# Nanobody edits against a TerB family protein

The target is a bacterial TerB family tellurite resistance protein.

Target sequence: MTQPQREALFDLLTLSIYADAHISLTEERLLESAFIAEGWDSEYPKSLFIDESFARAREMAESDDSIFDYINERAQVFTTKTAQKEVLGVVKGILKSDGETPEENEFYSLLVQALPKAK

Starting nanobody, numbered sequentially along the chain: QVQLVESGGGLVQAGGSLRLSCAASGSTRGILSMGWYRQAPGKERELVAAITINGNTNYADSVKGRFTISRDNAKNTVYLQMNSLKPEDTAVYYCNFQQFLFRGRRFRSENYWGKGTPVTVSS

Every structure and binding outcome here comes from computation, and none has been measured.

## CDR2 and the stem of CDR3

The first variant changes the binder's isoleucine 53 to arginine and glutamine 98 to glutamate. Ile53, in CDR2, only grazes the target's Asn72 and Gln113, while Gln98, in CDR3, hydrogen bonds to Gln113. The variant ranks far lower than its parent, the starting design, and has no reliable pose. Either new charge could be responsible.

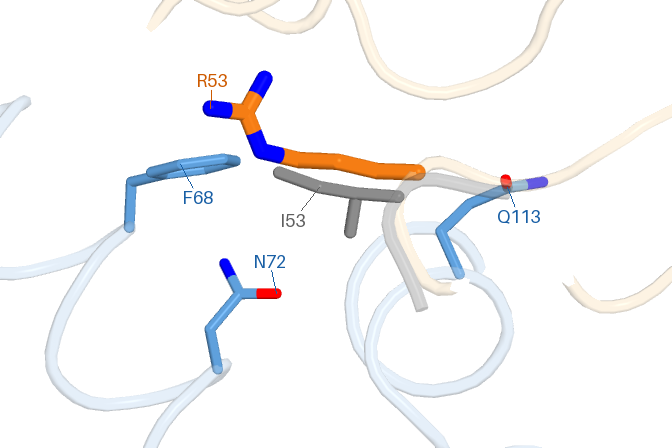
Isoleucine 53 to arginine near the target's Phe68, Asn72 and Gln113, with the old side chain gray, the new one orange and target residues blue. These views use one predicted model apiece and draw its polar contacts as dashes; the text goes by what most predictions agree on, which may be fewer bonds.

The next edits are asparagine 56 to leucine and phenylalanine 100 to tyrosine. In CDR2, Asn56 hydrogen bonds to the target's Leu115 backbone and rests on Lys117; in CDR3, Phe100 packs against the target's Phe68, Ser109, Leu110 and Gln113. Together they are expected to reduce affinity sharply. No dependable pose emerges, but a lost hydrogen bond or a hydroxyl in a largely nonpolar site could explain it.

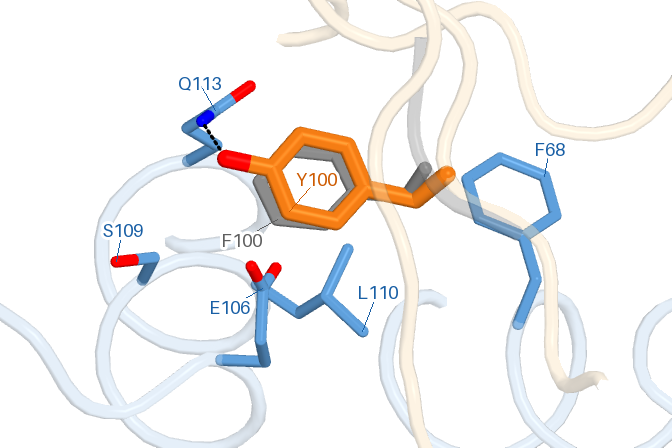
Phenylalanine 100 to tyrosine beside the target's Phe68, Leu110 and Gln113.

Another variant takes asparagine 54 to glycine and asparagine 56 to arginine. Asn54 hydrogen bonds to the target's Asn72 and the Ala114 backbone, and Asn56 to the Leu115 backbone. This design is predicted to bind more tightly and becomes the parent. Gly54 makes a backbone-to-backbone hydrogen bond with the target's Gln113, while Arg56 bonds to the Val112 backbone and lies along Pro116 and Lys117. The binder's Thr52 and Arg105 gain bonds to the target backbone too. Glycine may let CDR2 settle closer, though neither edit is tested alone.

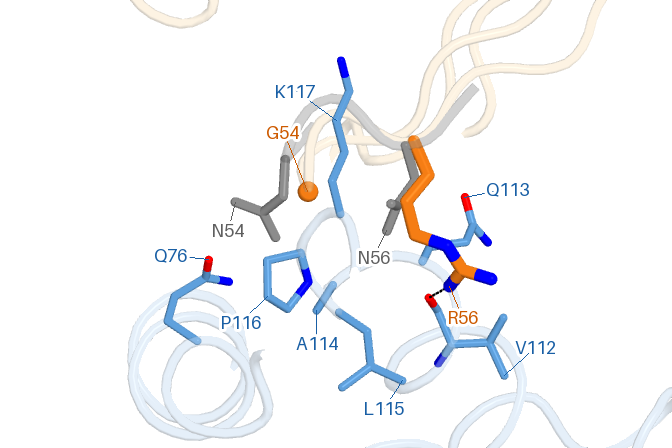
Asparagine 54 to glycine and asparagine 56 to arginine along the target's Val112 to Lys117.

## CDR3 and the target's helices

Changing phenylalanine 102 to proline replaces a ring that touches the target's Ala19, Ala61, Ile67 and Phe68. The edit is predicted to destabilize the complex severely, and the binder cannot be placed with confidence. Proline has little reach, lacks a backbone NH and restricts the chain, so it may distort the loop.

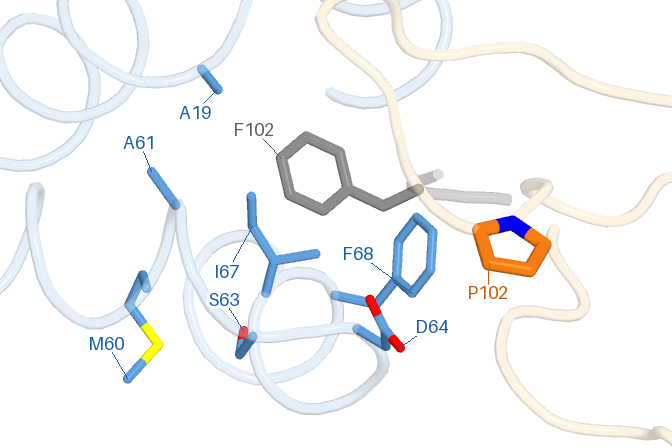
Phenylalanine 102 to proline, overlaid on the parent's pose, near the target's Ala19, Ala61, Ile67 and Phe68.

Phenylalanine 100 to aspartate comes paired with arginine 108 to serine. Phe100 now sits against the target's Phe68, Glu106, Ser109 and Leu110, whereas Arg108 just brushes Glu106. The pair ranks far lower, without a credible pose. A carboxylate among nonpolar groups and near the target's Glu106 is a plausible cause, although the serine may contribute.

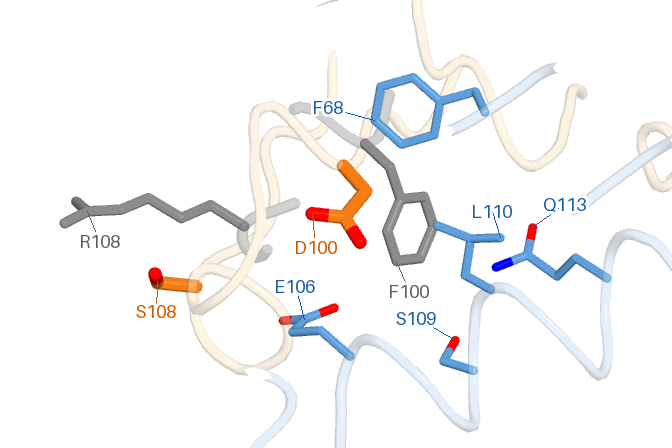
Phenylalanine 100 to aspartate and arginine 108 to serine, overlaid on the parent's pose, near the target's Phe68, Glu106 and Leu110.

The same ring is replaced in phenylalanine 100 to isoleucine, here with arginine 105 to lysine. Arg105 shares a backbone hydrogen bond with the target's Asp20 and a salt bridge with Glu62. The prediction is that this variant binds more weakly. Lys105 keeps only the salt bridge, and Ile100 reaches Glu106 and Leu110 but misses Phe68. The binder's Phe107 also loses the target's Phe68 and Ile71, so looser packing may outweigh the contacts gained elsewhere.

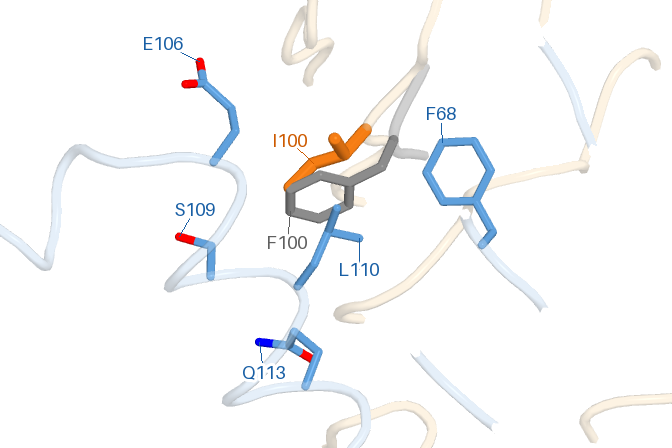
Phenylalanine 100 to isoleucine among the target's Phe68, Glu106 and Leu110.

Phenylalanine 107 to tyrosine adds a hydroxyl to a binder ring surrounded by the target's Ala19, Ile67, Phe68, Ile71, Phe107 and Leu110. This edit alone is expected to reduce affinity greatly, and the pose becomes uncertain. The hydrophobic pocket probably offers the hydroxyl neither room nor a partner to replace the water it sheds.

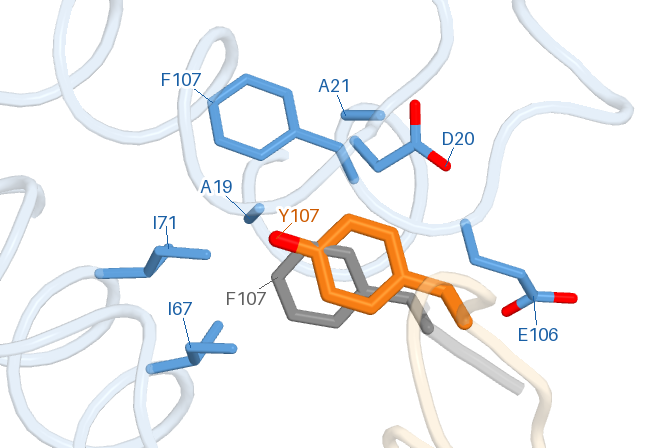
Phenylalanine 107 to tyrosine near the target's Ala19, Ile67, Ile71 and Phe107.

## The acidic patch and the region around target Gln113

The following variant combines arginine 29 to isoleucine, in CDR1, with glutamine 98 to asparagine. Arg29 lies against the target's Asp65 and bonds to its backbone; Gln98 bonds to the target's Gln113. Much weaker binding is predicted, with no trustworthy pose. Removing a positive charge beside an acidic surface is a likely cost, but it cannot be separated from the edit at 98.

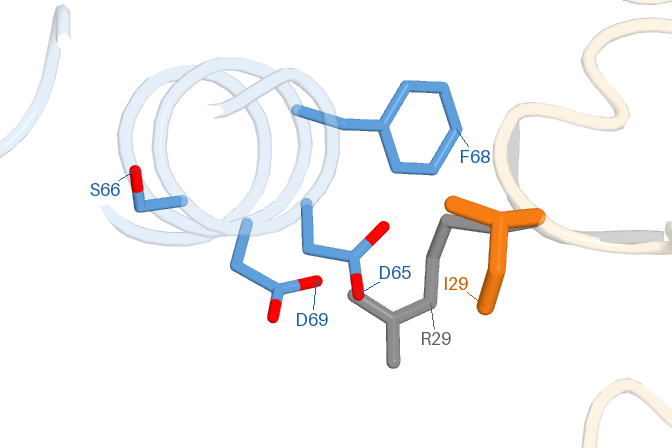
Arginine 29 to isoleucine near the target's Asp65, Phe68 and Asp69.

Threonine 52 to valine swaps a hydroxyl for a methyl in CDR2, where Thr52 touches the target's Gln113 and hydrogen bonds to its backbone. The variant ranks far below the parent and yields no convincing pose. Because the two side chains are so alike in shape, the missing hydrogen bond is the probable reason.

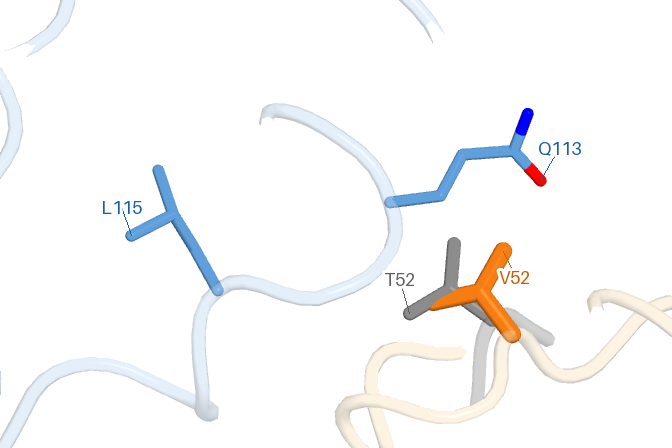
Threonine 52 to valine beside the target's Gln113 and Leu115.

Threonine 52 to arginine is then joined with phenylalanine 107 to tyrosine, altering both the bond to the target's Gln113 and the ring in the hydrophobic pocket. The combination is predicted to destabilize the complex greatly, again leaving the pose unresolved. Tyrosine does this by itself, so we learn little about arginine.

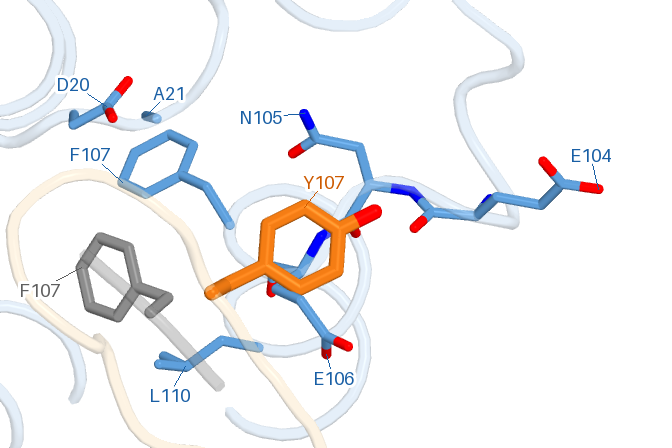
Phenylalanine 107 to tyrosine, overlaid on the parent's pose, near the target's Asp20, Glu106, Phe107 and Leu110.

With threonine 52 to serine and phenylalanine 102 to methionine, the affected contacts are Thr52's with the target's Gln113 and Phe102's with Ala19, Ala61, Ile67 and Phe68. A large reduction in affinity is expected, and no pose is reliable. Serine keeps a hydroxyl and methionine stays nonpolar, so the parent's contacts offer no clear explanation.

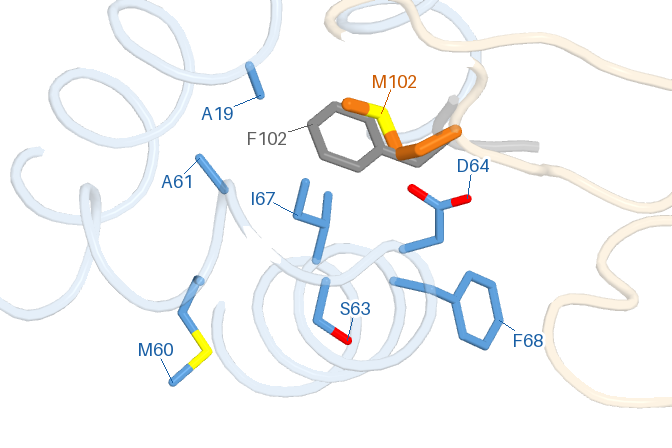
Phenylalanine 102 to methionine near the target's Ala19, Ala61, Asp64 and Ile67.

Glycine 30 to arginine adds a side chain where CDR1 scarcely meets the target's Phe68. The edit is expected to enhance affinity, and this variant is the new parent. Arg30 packs against the target's Phe68 and forms salt bridges with Asp64 and Asp65, while the binder's Arg29 gains a bridge to Asp65. A long, positive side chain seems to complement this acidic patch.

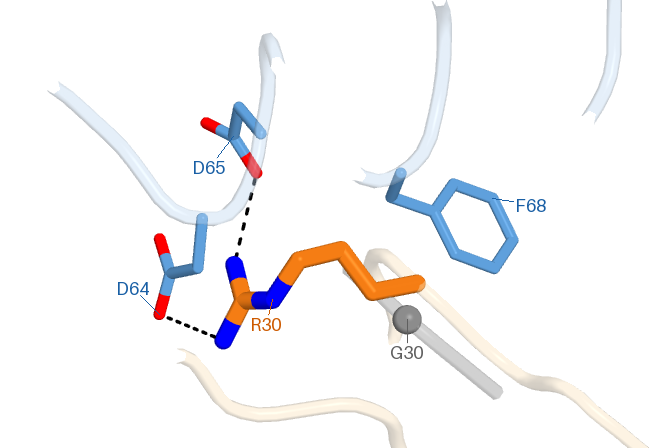
Glycine 30 to arginine beside the target's Asp64, Asp65 and Phe68.

Arginine 56 to lysine alters a residue that bonds to the target's Val112 backbone and covers Leu115, Pro116 and Lys117. The variant ranks about level with the parent, which is retained. Lys56 bonds to the target's Gln84 instead and still touches Leu115 and Pro116, so one polar contact apparently substitutes for another.

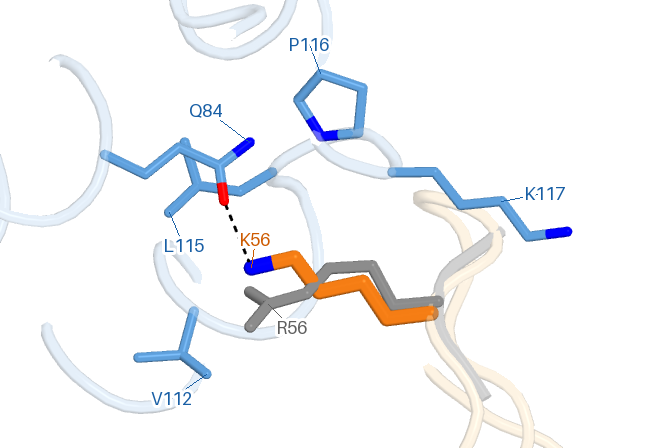
Arginine 56 to lysine near the target's Gln84, Val112, Leu115 and Pro116.

## CDR3 and its neighboring loops

Next come leucine 32 to isoleucine and phenylalanine 102 to arginine. Leu32, in CDR1, contacts the target's Phe68 and Leu110, and Phe102 now contacts Ala19, Asp64 and Ile67. The pair is predicted to stabilize the complex and is carried forward. Ile32 packs against the target's Leu110 and Gln113. Arg102 stays against Ile67, hydrogen bonds to the Ala19 and Ala61 backbones, and takes over the Asp64 salt bridge from the binder's Arg30. Its own backbone also bonds to Asp64. Arginine plausibly satisfies polar groups that a ring cannot, though Ile32 may share the credit.

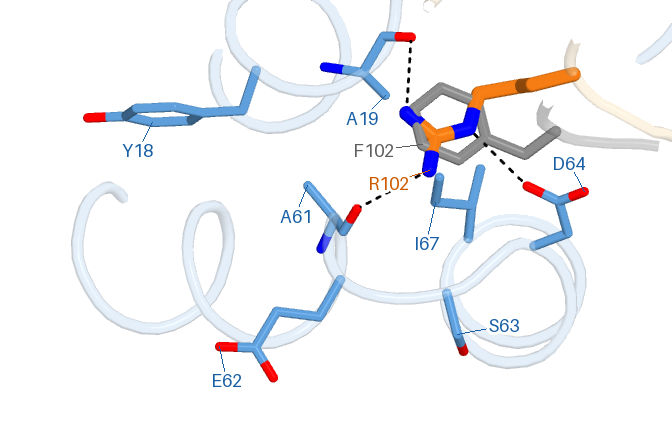
Phenylalanine 102 to arginine among the target's Ala19, Ala61, Asp64 and Ile67.

Arginine 56 to asparagine accompanies glutamine 98 to leucine. Arg56 bonds to the target's Val112 backbone and rests on Pro116 and Lys117, and Gln98 bonds to Gln113. This variant ranks higher and takes over as parent. Asn56 recovers its original contacts with the target's Leu115 backbone and Lys117, while Leu98 hardly reaches Gln113. The contacts do not explain the gain, but they suggest that Gln98's hydrogen bond is dispensable.

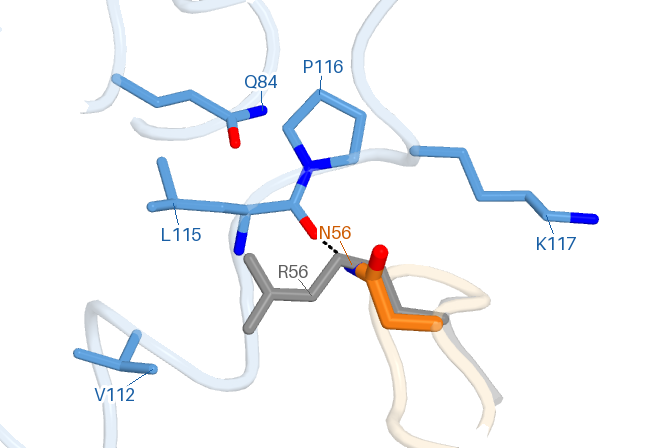
Arginine 56 to asparagine near the target's Val112, Leu115 and Lys117.

Phenylalanine 100 to isoleucine returns, now with arginine 105 to phenylalanine. In this parent, Phe100 packs against the target's Asp64, Ile67, Phe68 and Leu110, and Arg105 shares a backbone hydrogen bond with Ala21. The variant is predicted to bind far more weakly. Ile100 only skims the target's Glu106 and Leu110, and Phe105 makes glancing contact with Ala19, Asp20 and Ala21. Lost packing and the lost backbone bond may both matter.

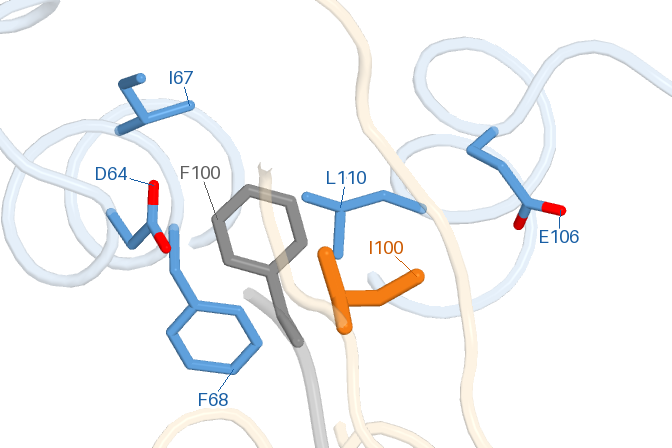
Phenylalanine 100 to isoleucine near the target's Asp64, Ile67, Phe68 and Leu110.

## The whole interface

The best design carries Arg30, Ile32, Gly54, Leu98 and Arg102, with position 56 back at asparagine. It ranks far higher than the start, and its modelled interface is confident.

Final sequence: QVQLVESGGGLVQAGGSLRLSCAASGSTRRIISMGWYRQAPGKERELVAAITIGGNTNYADSVKGRFTISRDNAKNTVYLQMNSLKPEDTAVYYCNFLQFLRRGRRFRSENYWGKGTPVTVSS

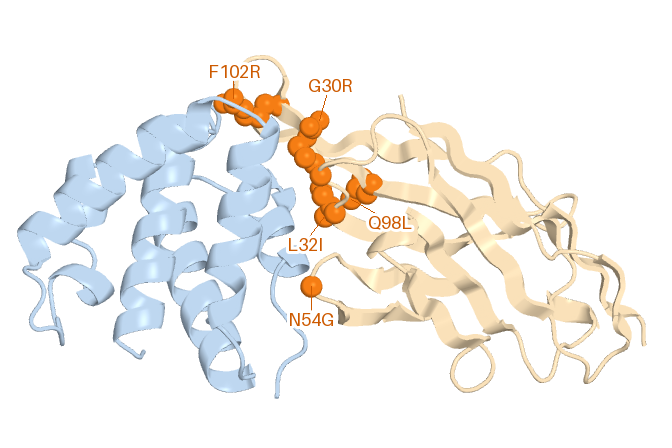
The final complex, with the target pale blue, the binder pale orange and side chains that differ from the start as orange spheres.

The predictions favor a hydrophobic center, with the binder's Phe100 and Phe107 covering the target's Ile67, Phe68, Ile71 and Leu110. They disfavor tyrosine at 107, and every variant replacing Phe100 ranks lower, although each carries a second edit. Beside this center, they favor arginines at binder positions 29, 30 and 102, facing the target's Asp64, Asp65 and Asp69, and keeping Arg105 by the target's Ala21.

In CDR2, the models favor hydrogen bonds to the target backbone from Gln113 to Lys117, supplied by threonine at 52, glycine at 54 and a polar residue such as asparagine at 56. They argue against valine at 52, proline at 102, and probably acidic side chains near the hydrophobic center.